Mutating a minibinder against a Moraxella osloensis DUF2958 protein

A tryptophan on a loop was the most distinctive residue of this site, lying beside a stretch of strands with an acidic helix nearby. The target was a DUF2958 domain-containing protein from Moraxella osloensis (possibly just one domain of it), and the binder had 67 residues.

Target sequence: MKNSAYVPPRQLNALTEEQKAKIDEIFDTMPKTYEQDGLGDEAVAHLHYMVETPNGYTCHWFITEKDMEEPQYQAFGLVRLHNWPSELGYISLVELCEIDSMKLDLDFKPTTLSQIYATYLNAA

Starting binder: PPDPFEELIAVLKELVDSADDPESVTDEELEEVVEEFLGESDDPDVLSDIDIKVVLMYIRQRRDSKR

The predicted pose of the binder on its target:
């Protein structure tokens, strides 16, 4: 698996060979930083990381673009920390995977930011 | 009453947003503010290590964001 560094360690040993290949294909084909500049909320997220912390805070990272370089310190996407307003910015996939209990959402499908606001981030 | 998680985000965000150059706010400065924040609480478990790591990661990324 080429991208094992960007899979949370707790999940890595439980992945099937099919899941590993699917994750590597997502990384191989997803946009790089700036490739979705100008799309606004029509930019597509290709990865979804999430955590539920011990105190019950749920946080989400939706990755629209990977870093141009390895390691993935400056991927880009949308962050939502529990009820704090969401925000676009650089996201370190290296640091995400250092957070205990972090999960890569294996069922996530490519989704526009506009759809993410409507579905995942609707606090109602 | 403010949620401690949101209160810590607000304190650190203001530190970064009020700086003339956000990149001048060092990681050590951010960590010192976290320690001061935690020292003001009577509850040693008010925020978990994971809560703190998530907040610090967000704040560092906000500091370094250039879009």
């Amino acid at each position: 698996m080429k991208n094992s560094a960007y899979v949370p360690p707790r999940q890595l040993n439980a992945l099937t060979e099919e899941q590993k290949a699917k994750i590597d294909e997502i990384f191989d084909t997803m946009p790089k930083t700036y490739e979705q500049d100008g799309l606004g909320d029509e930019a597509v997220a290709h990865l979804h990381y999430m955590v539920e912390t011990p105190n019950g805070y749920t946080c989400h990272w939706f990755i629209t673009e990977k870093d141009m370089e390895e390691p993935q310190y400056q991927a880009f996407g949308l962050v939502r920390l529990h009820n704090w307003p969401s925000e676009l910015g650089y996201i370190s996939l290296v640091e995400l995977c250092e957070i205990d209990s972090m999960k890569l959402d294996l069922d996530f499908k490519p989704t526009t930011l506009s759809q993410i606001y409507a579905t995942y981030l609707n606090a109602a | 009453p403010p949620d401690p998680f949101e209160e810590l985000i607000a304190v650190l965000k203001e530190l970064v947003d009020s700086a003339d150059d956000p990149e001048s706010v060092t990681d050590e400065e951010l960590e010192e503010v976290v320690e001061e924040f935690l020292g003001e609480s009577d509850d040693p478990d008010v925020l978990s290590d994971i809560d703190i790591k998530v907040v610090l990661m967000y704040i560092r990324q906000r500091r370094d964001s250039k879009r």

Nothing here was measured: the structures were predicted, and each effect came from comparing the modelled interfaces.

The binder's first helix lay against target Y57, L81 and that tryptophan, W84. Its third helix ran from the target's T53–N55 turn across W61 toward E87 and E95. Each mutant was built on the best design so far, the incumbent, and compared with it. Below, mutated positions are always the binder's, and the residues they touch are the target's.

1. Q61F and S65W put aromatics near the binder's C-terminus, where Q61 had rested on Y90 and I91 and S65 had grazed Y90. The predicted verdict was no real difference in binding. Both rings reached G89 and Y90, and W65 added F76, but position 61 gave up I91 and binder Y58 left V79. The gains and losses may have cancelled.

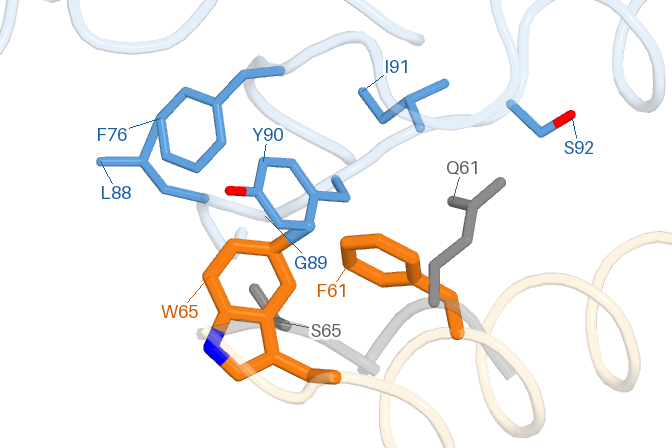
Q61F and S65W near target F76, G89, Y90 and I91, with old side chains gray, new ones orange and target residues blue. These views use one predicted model apiece and draw its polar contacts as dashes; the discussion ignores those that don't recur across predictions.

2. F5Y, I9R, A10V and M57Q came together. F5 had touched Y57, C59, L81 and H82; I9, L81 and W84; A10, W84; and M57, W61, E95, L96 and I99. The incumbent remained the better predicted binder by far. Y5 held only Y57 and W84, R9 only W84, Q57 only L96, and V10 nothing steadily. Putting polar groups on two largely hydrophobic patches was the likely problem.

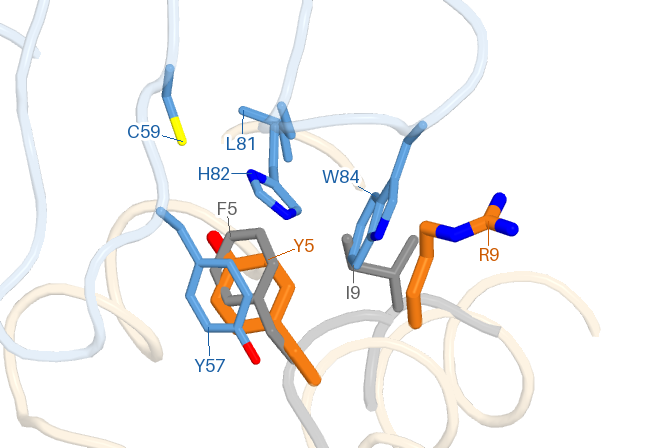
F5Y and I9R beside target Y57, C59, L81, H82 and W84.

3. D51E and M57R changed the third helix. D51 had hydrogen-bonded to T53 and N55 and leaned on Y57, while M57 occupied the W61 patch. On inspection, the pair didn't appreciably move predicted binding. E51 kept its bonds and added one to the N55 backbone. R57 formed a salt bridge with E98 but abandoned W61 and L96, so new polar contacts may have just paid for lost hydrophobic ones.

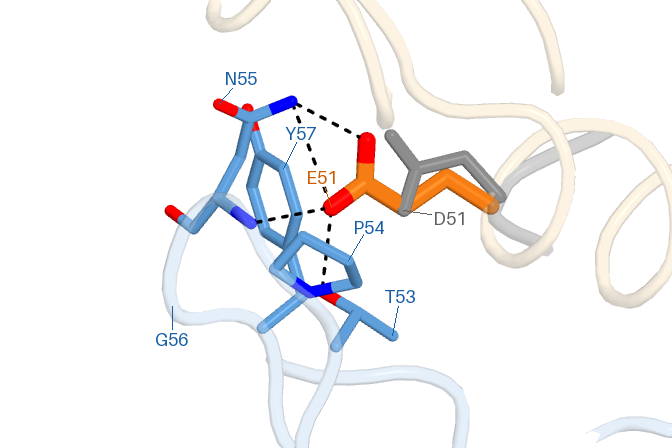
D51E beside target T53, N55 and Y57.

4. D45E and K66N altered two loop residues, of which D45 had only brushed N55 and K66 had no stable partner. The result was predicted affinity parity. Neither replacement did more than the original, although binder R67 settled on Y90. Both positions apparently lay too far out for these swaps to matter.

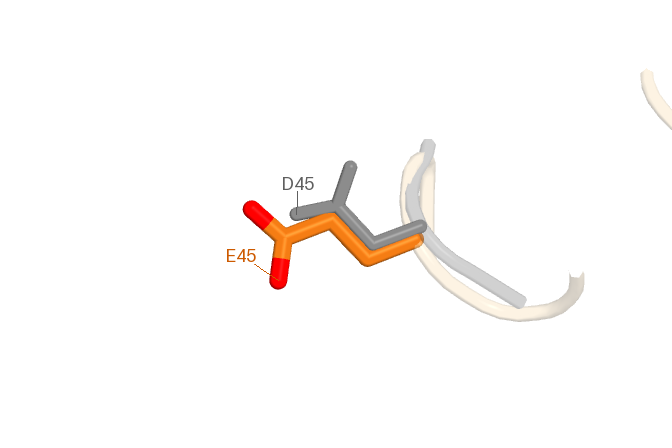
D45E, with no target residue near enough to draw.

5. F5M and R62M replaced the ring against Y57, C59, L81 and H82 and the arginine paired with E87. Seemingly, the mutant's modelled affinity was about the same as the incumbent's. M5 touched only Y57, with a backbone hydrogen bond to it, and M62 lay against E87 without a charge pair. Neither the ring nor that salt bridge looked indispensable here.

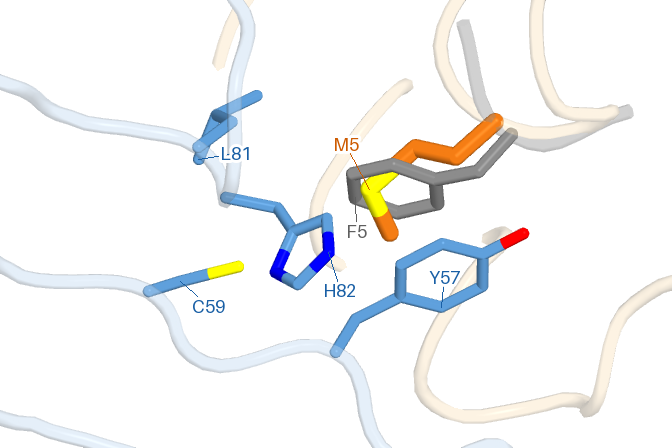
F5M near target Y57, C59, L81 and H82.

6. E6M, I50F, R62H and R67L were next. E6 had lain on W84, I50 on T53 and P54, and R62 had paired with E87; R67 had no consistent contact. So mutated, the binder was predicted to bind less strongly. M6 reached N83 as well as W84, F50 traded T53 for D100, H62 hydrogen-bonded to E87, and L67 stayed free. The ring may have fitted poorly at position 50, but the contacts singled out no cause.

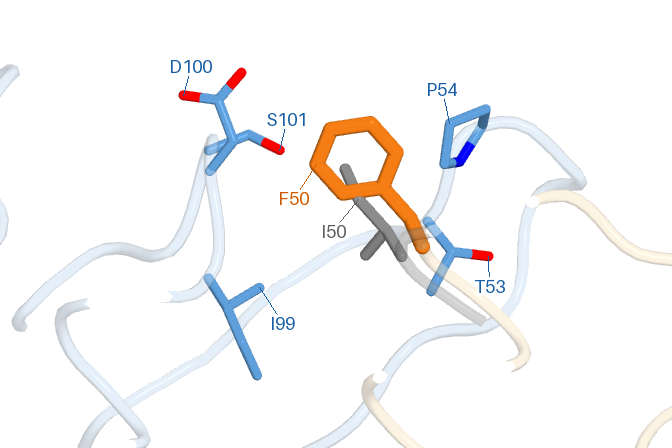
I50F among target T53, P54, I99 and D100.

7. I50M and R67M introduced methionines in place of the isoleucine on T53 and P54 and the unengaged terminal arginine. The prediction this time was much worse binding. The model could not place the binder reliably, leaving no contacts to read. Since only I50 had been in steady contact, losing its compact, branched shape was the likelier cause.

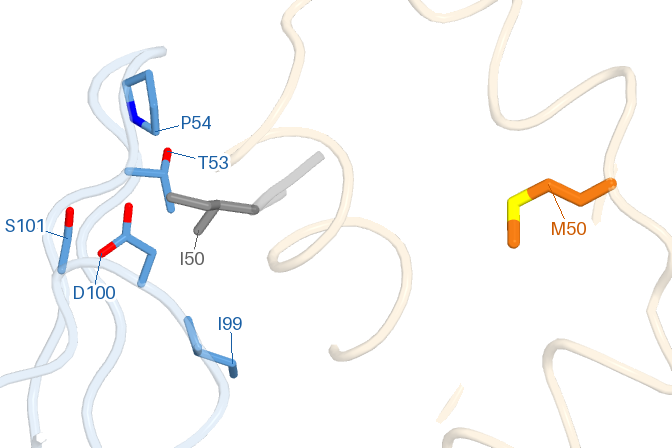
I50M near target T53, P54 and I99, with the mutant overlaid on the earlier design's pose.

8. D51E and M57F revisited the aspartate bonded to T53 and N55 and the methionine on W61, E95, L96 and I99. The incumbent was outperformed in the prediction. E51 again reached the N55 backbone, while F57 kept all the methionine's partners and added I91 and S92. Binder Q61 also bonded to the S92 backbone. This differed from mutant 3 only at position 57, so phenylalanine beat arginine there, probably by covering the hydrophobic patch. Both mutations were carried forward.

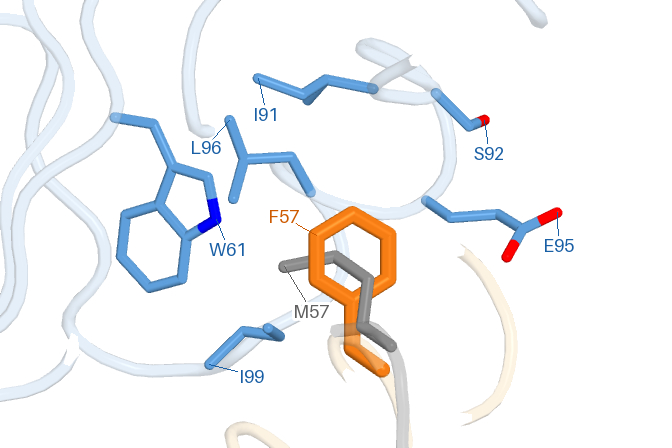
M57F among target W61, I91, S92, E95, L96 and I99.

9. K53E and Y58H changed a lysine that skimmed I99 and D100 and a tyrosine that covered V79 and L81 while hydrogen-bonding to E87. A look at the prediction showed binding essentially unmoved. E53 rested on I99, and H58 retained only L81. The contacts did not explain why losing V79 and the E87 bond was tolerated.

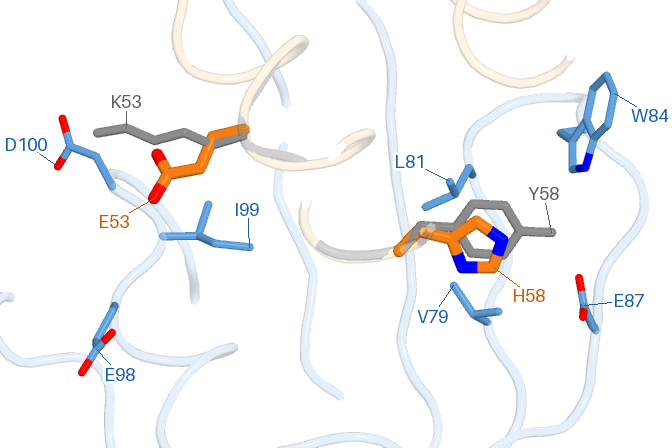
Y58H and K53E near target V79, L81, E87, I99 and D100.

10. D3P, E23M, V54I and Y58H were combined. D3 had hydrogen-bonded to Y57, E23 was off the interface, V54 touched W61, L81 and I99, and Y58 held V79, L81 and E87. The outcome was a predicted affinity gain. P3 lay against Y57, M23 stayed away, I54 added C59, and H58 this time kept all the tyrosine's contacts. Binder E6 gained a bond to the N83 backbone, though F57 left W61 and I91. Isoleucine's extra carbon plausibly filled the hydrophobic center better, but no mutation was isolated. All four entered the incumbent.

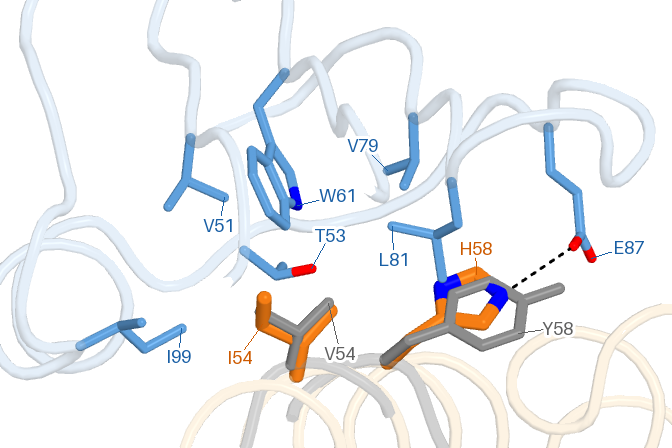
V54I and Y58H beside target W61, V79, L81, E87 and I99.

11. S48W and K66Y enlarged loop residues that had, respectively, touched P54 and grazed Y90. Modelled affinity appeared level with the incumbent's. W48 still met only P54, and Y66 found no lasting partner. The rings presumably had little extra surface to cover at these edges.

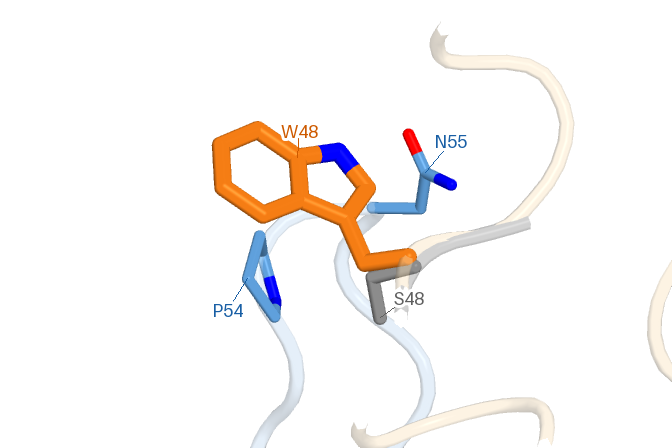
S48W next to target P54 and N55.

12. F5Y, L47Q, I50M and I54A came as a set. F5 had held its patch around L81, L47 had brushed N55 and Y57, I50 lay on P54 and D100, and I54 met C59, W61, L81 and I99. With these mutations the binder was expected to bind far less strongly. No dependable binding mode emerged. Alanine probably left a central cavity, but F5Y and I50M had each appeared in a large predicted loss already.

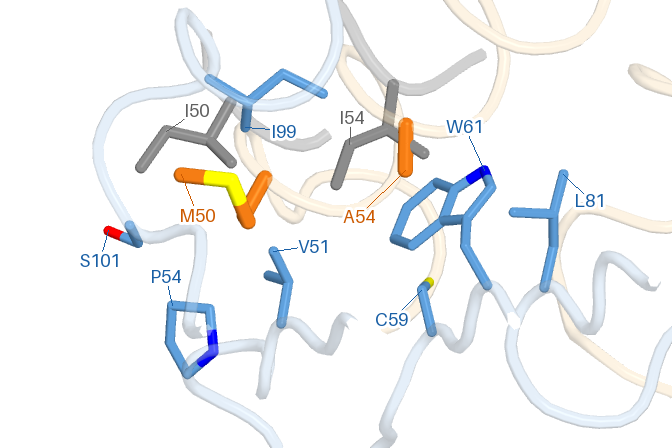
I54A and I50M near target P54, C59, W61, L81 and I99.

13. F5Y and E51R replaced the ring on Y57, C59, L81 and H82 and the glutamate bonded to T53 and N55. The pair made predicted binding much worse. Y5 kept just Y57, and R51 touched T53 without any hydrogen bond. Arginine cannot accept hydrogen bonds as a carboxylate does, and tyrosine's hydroxyl may have been awkward to bury; either could have contributed.

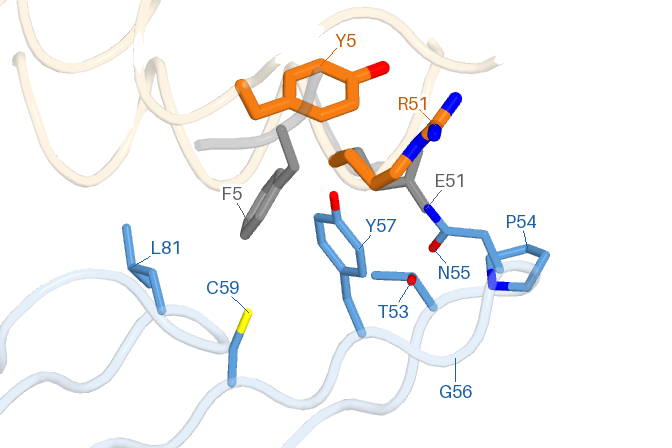
E51R and F5Y near target T53, N55, Y57, C59 and L81.

14. P4K and E6K put lysines into the first helix, where P4 had skimmed Y57 and E6 had touched N83 and W84 and bonded to the N83 backbone. The incumbent stayed ahead in predicted binding. K4 still only grazed Y57, K6 retained W84 alone, and binder P3 came off Y57. Losing the N83 bond may have mattered, as may replacing proline and an acid, which both suit a helix's start.

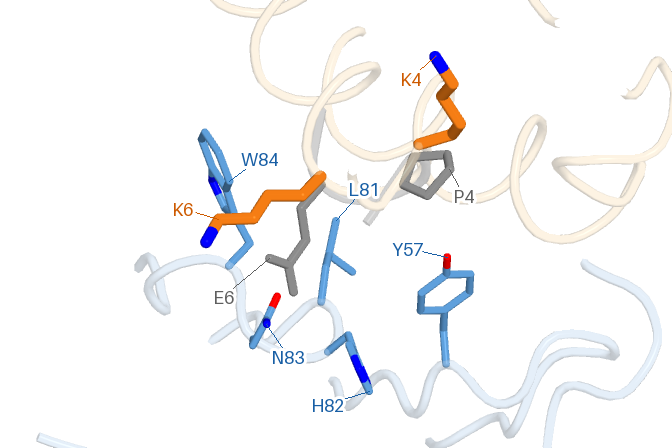
E6K and P4K beside target Y57, N83 and W84.

15. F5H, E6P, I50N and F57L spanned the interface. F5 had held the L81 patch, E6 held N83 and W84, I50 held P54 and D100, and F57 held E95, L96 and I99. On examination, the set badly impaired predicted binding. The binder shifted: H5 lost steady contact, P6 hardly reached W84, and L57 lost I99. N50 left P54 for I99 and a bond to the D100 backbone. Weakening several hydrophobic contacts at once probably outweighed that bond.

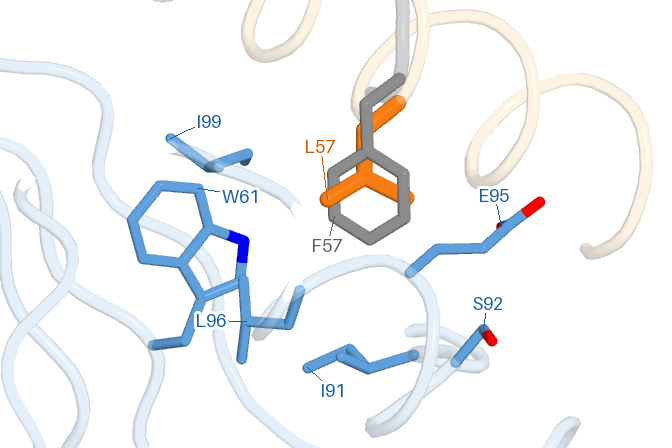
F57L near target W61, E95, L96 and I99.

16. I9T, I54M, Q61N and R67E followed. I9 had touched L81 and W84, I54 filled the center, Q61 met I91 and S92 and bonded to the S92 backbone, and R67 now lay on F76 and Y90. A large affinity loss was predicted. T9 and M54 both lost L81, with M54 reaching V51 and T53 instead. N61 touched only Y90, and E67 merely brushed Y34. Uncovering L81 was one plausible cause among several.

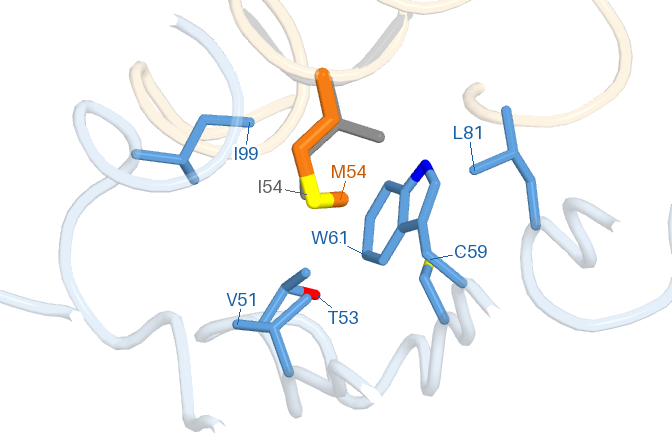
I54M among target V51, T53, C59, W61, L81 and I99.

17. D45N, I50E, E51D and F57M included reversals of both mutations from mutant 8. D45 had grazed N55, I50 touched P54 and D100, E51 bonded to T53 and N55, and F57 covered E95, L96 and I99. Computed affinity appeared lower than the incumbent's. N45 changed little, D51 lost the N55 backbone bond, and M57 traded I99 for W61. E50 hydrogen-bonded to S101 and the D100 backbone but brought its charge close to D100. That repulsion, the reversals, or binder I54 leaving C59 and L81 could have been responsible.

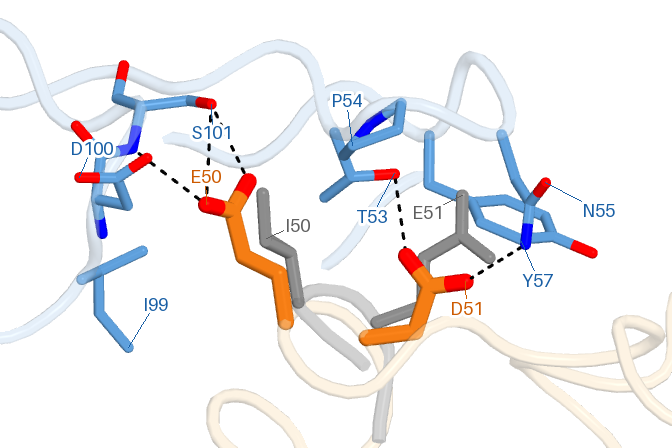
I50E and E51D near target T53, P54, N55, D100 and S101.

18. I54M and R67E replaced the isoleucine on C59, W61, L81 and I99 and the arginine on F76 and Y90. Mutated this way, the binder was predicted to bind far more weakly. M54 again gained V51 and T53 while losing L81, and E67 had no stable contact. The other mutations in mutant 16 were therefore not needed for a large drop. Methionine may have fitted the center badly, or an added acid may have been unwelcome near this acidic target; the two were never separated.

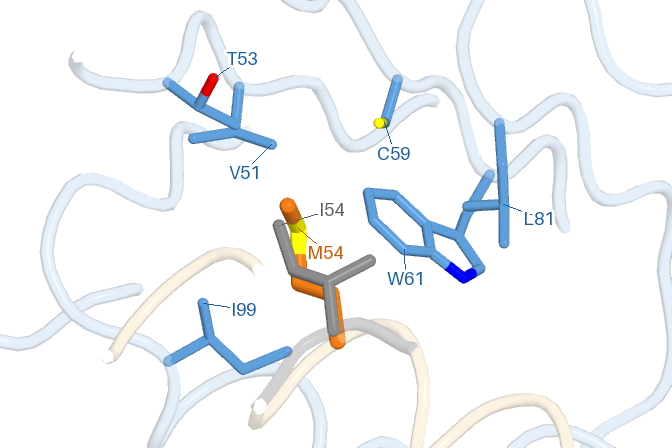
I54M beside target V51, T53, C59, W61, L81 and I99.

The best design overall was mutant 10, carrying D3P, E23M, D51E, V54I, M57F and Y58H. It was predicted to bind far better than the start, with a confidently modelled interface.

Final binder: PPPPFEELIAVLKELVDSADDPMSVTDEELEEVVEEFLGESDDPDVLSDIEIKIVLFHIRQRRDSKR

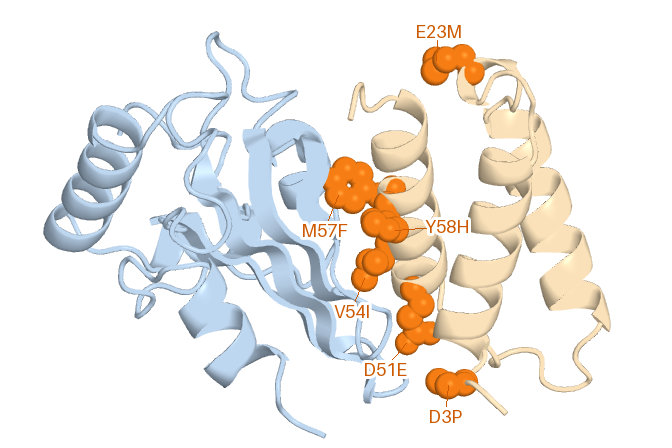
The final complex, with the target pale blue, the binder pale orange and side chains that differ from the start as orange spheres.

So what did this target want? The predictions favored a hydrophobic center, with binder I54 against target C59, W61, L81 and I99, F57 over L96 and I99, and F5 and I9 covering L81 from the first helix. Around it they favored isoleucine at binder position 50 beside target P54, and hydrogen-bond partners at the rim: E51 for T53 and N55, E6 for the N83 backbone beside W84, and Q61 for the S92 backbone. Binder H58 and R62 met target E87, though both positions tolerated alternatives.

The predictions argued against polar replacements at binder positions 5 and 9, alanine or methionine at 54, positive charge at 6 or 51, an acid at 67, and every replacement tried at 50. Extra aromatics at 48, 65 and 66 brought no predicted benefit. All these mutations came in combinations, so the advice for any one position remained an inference.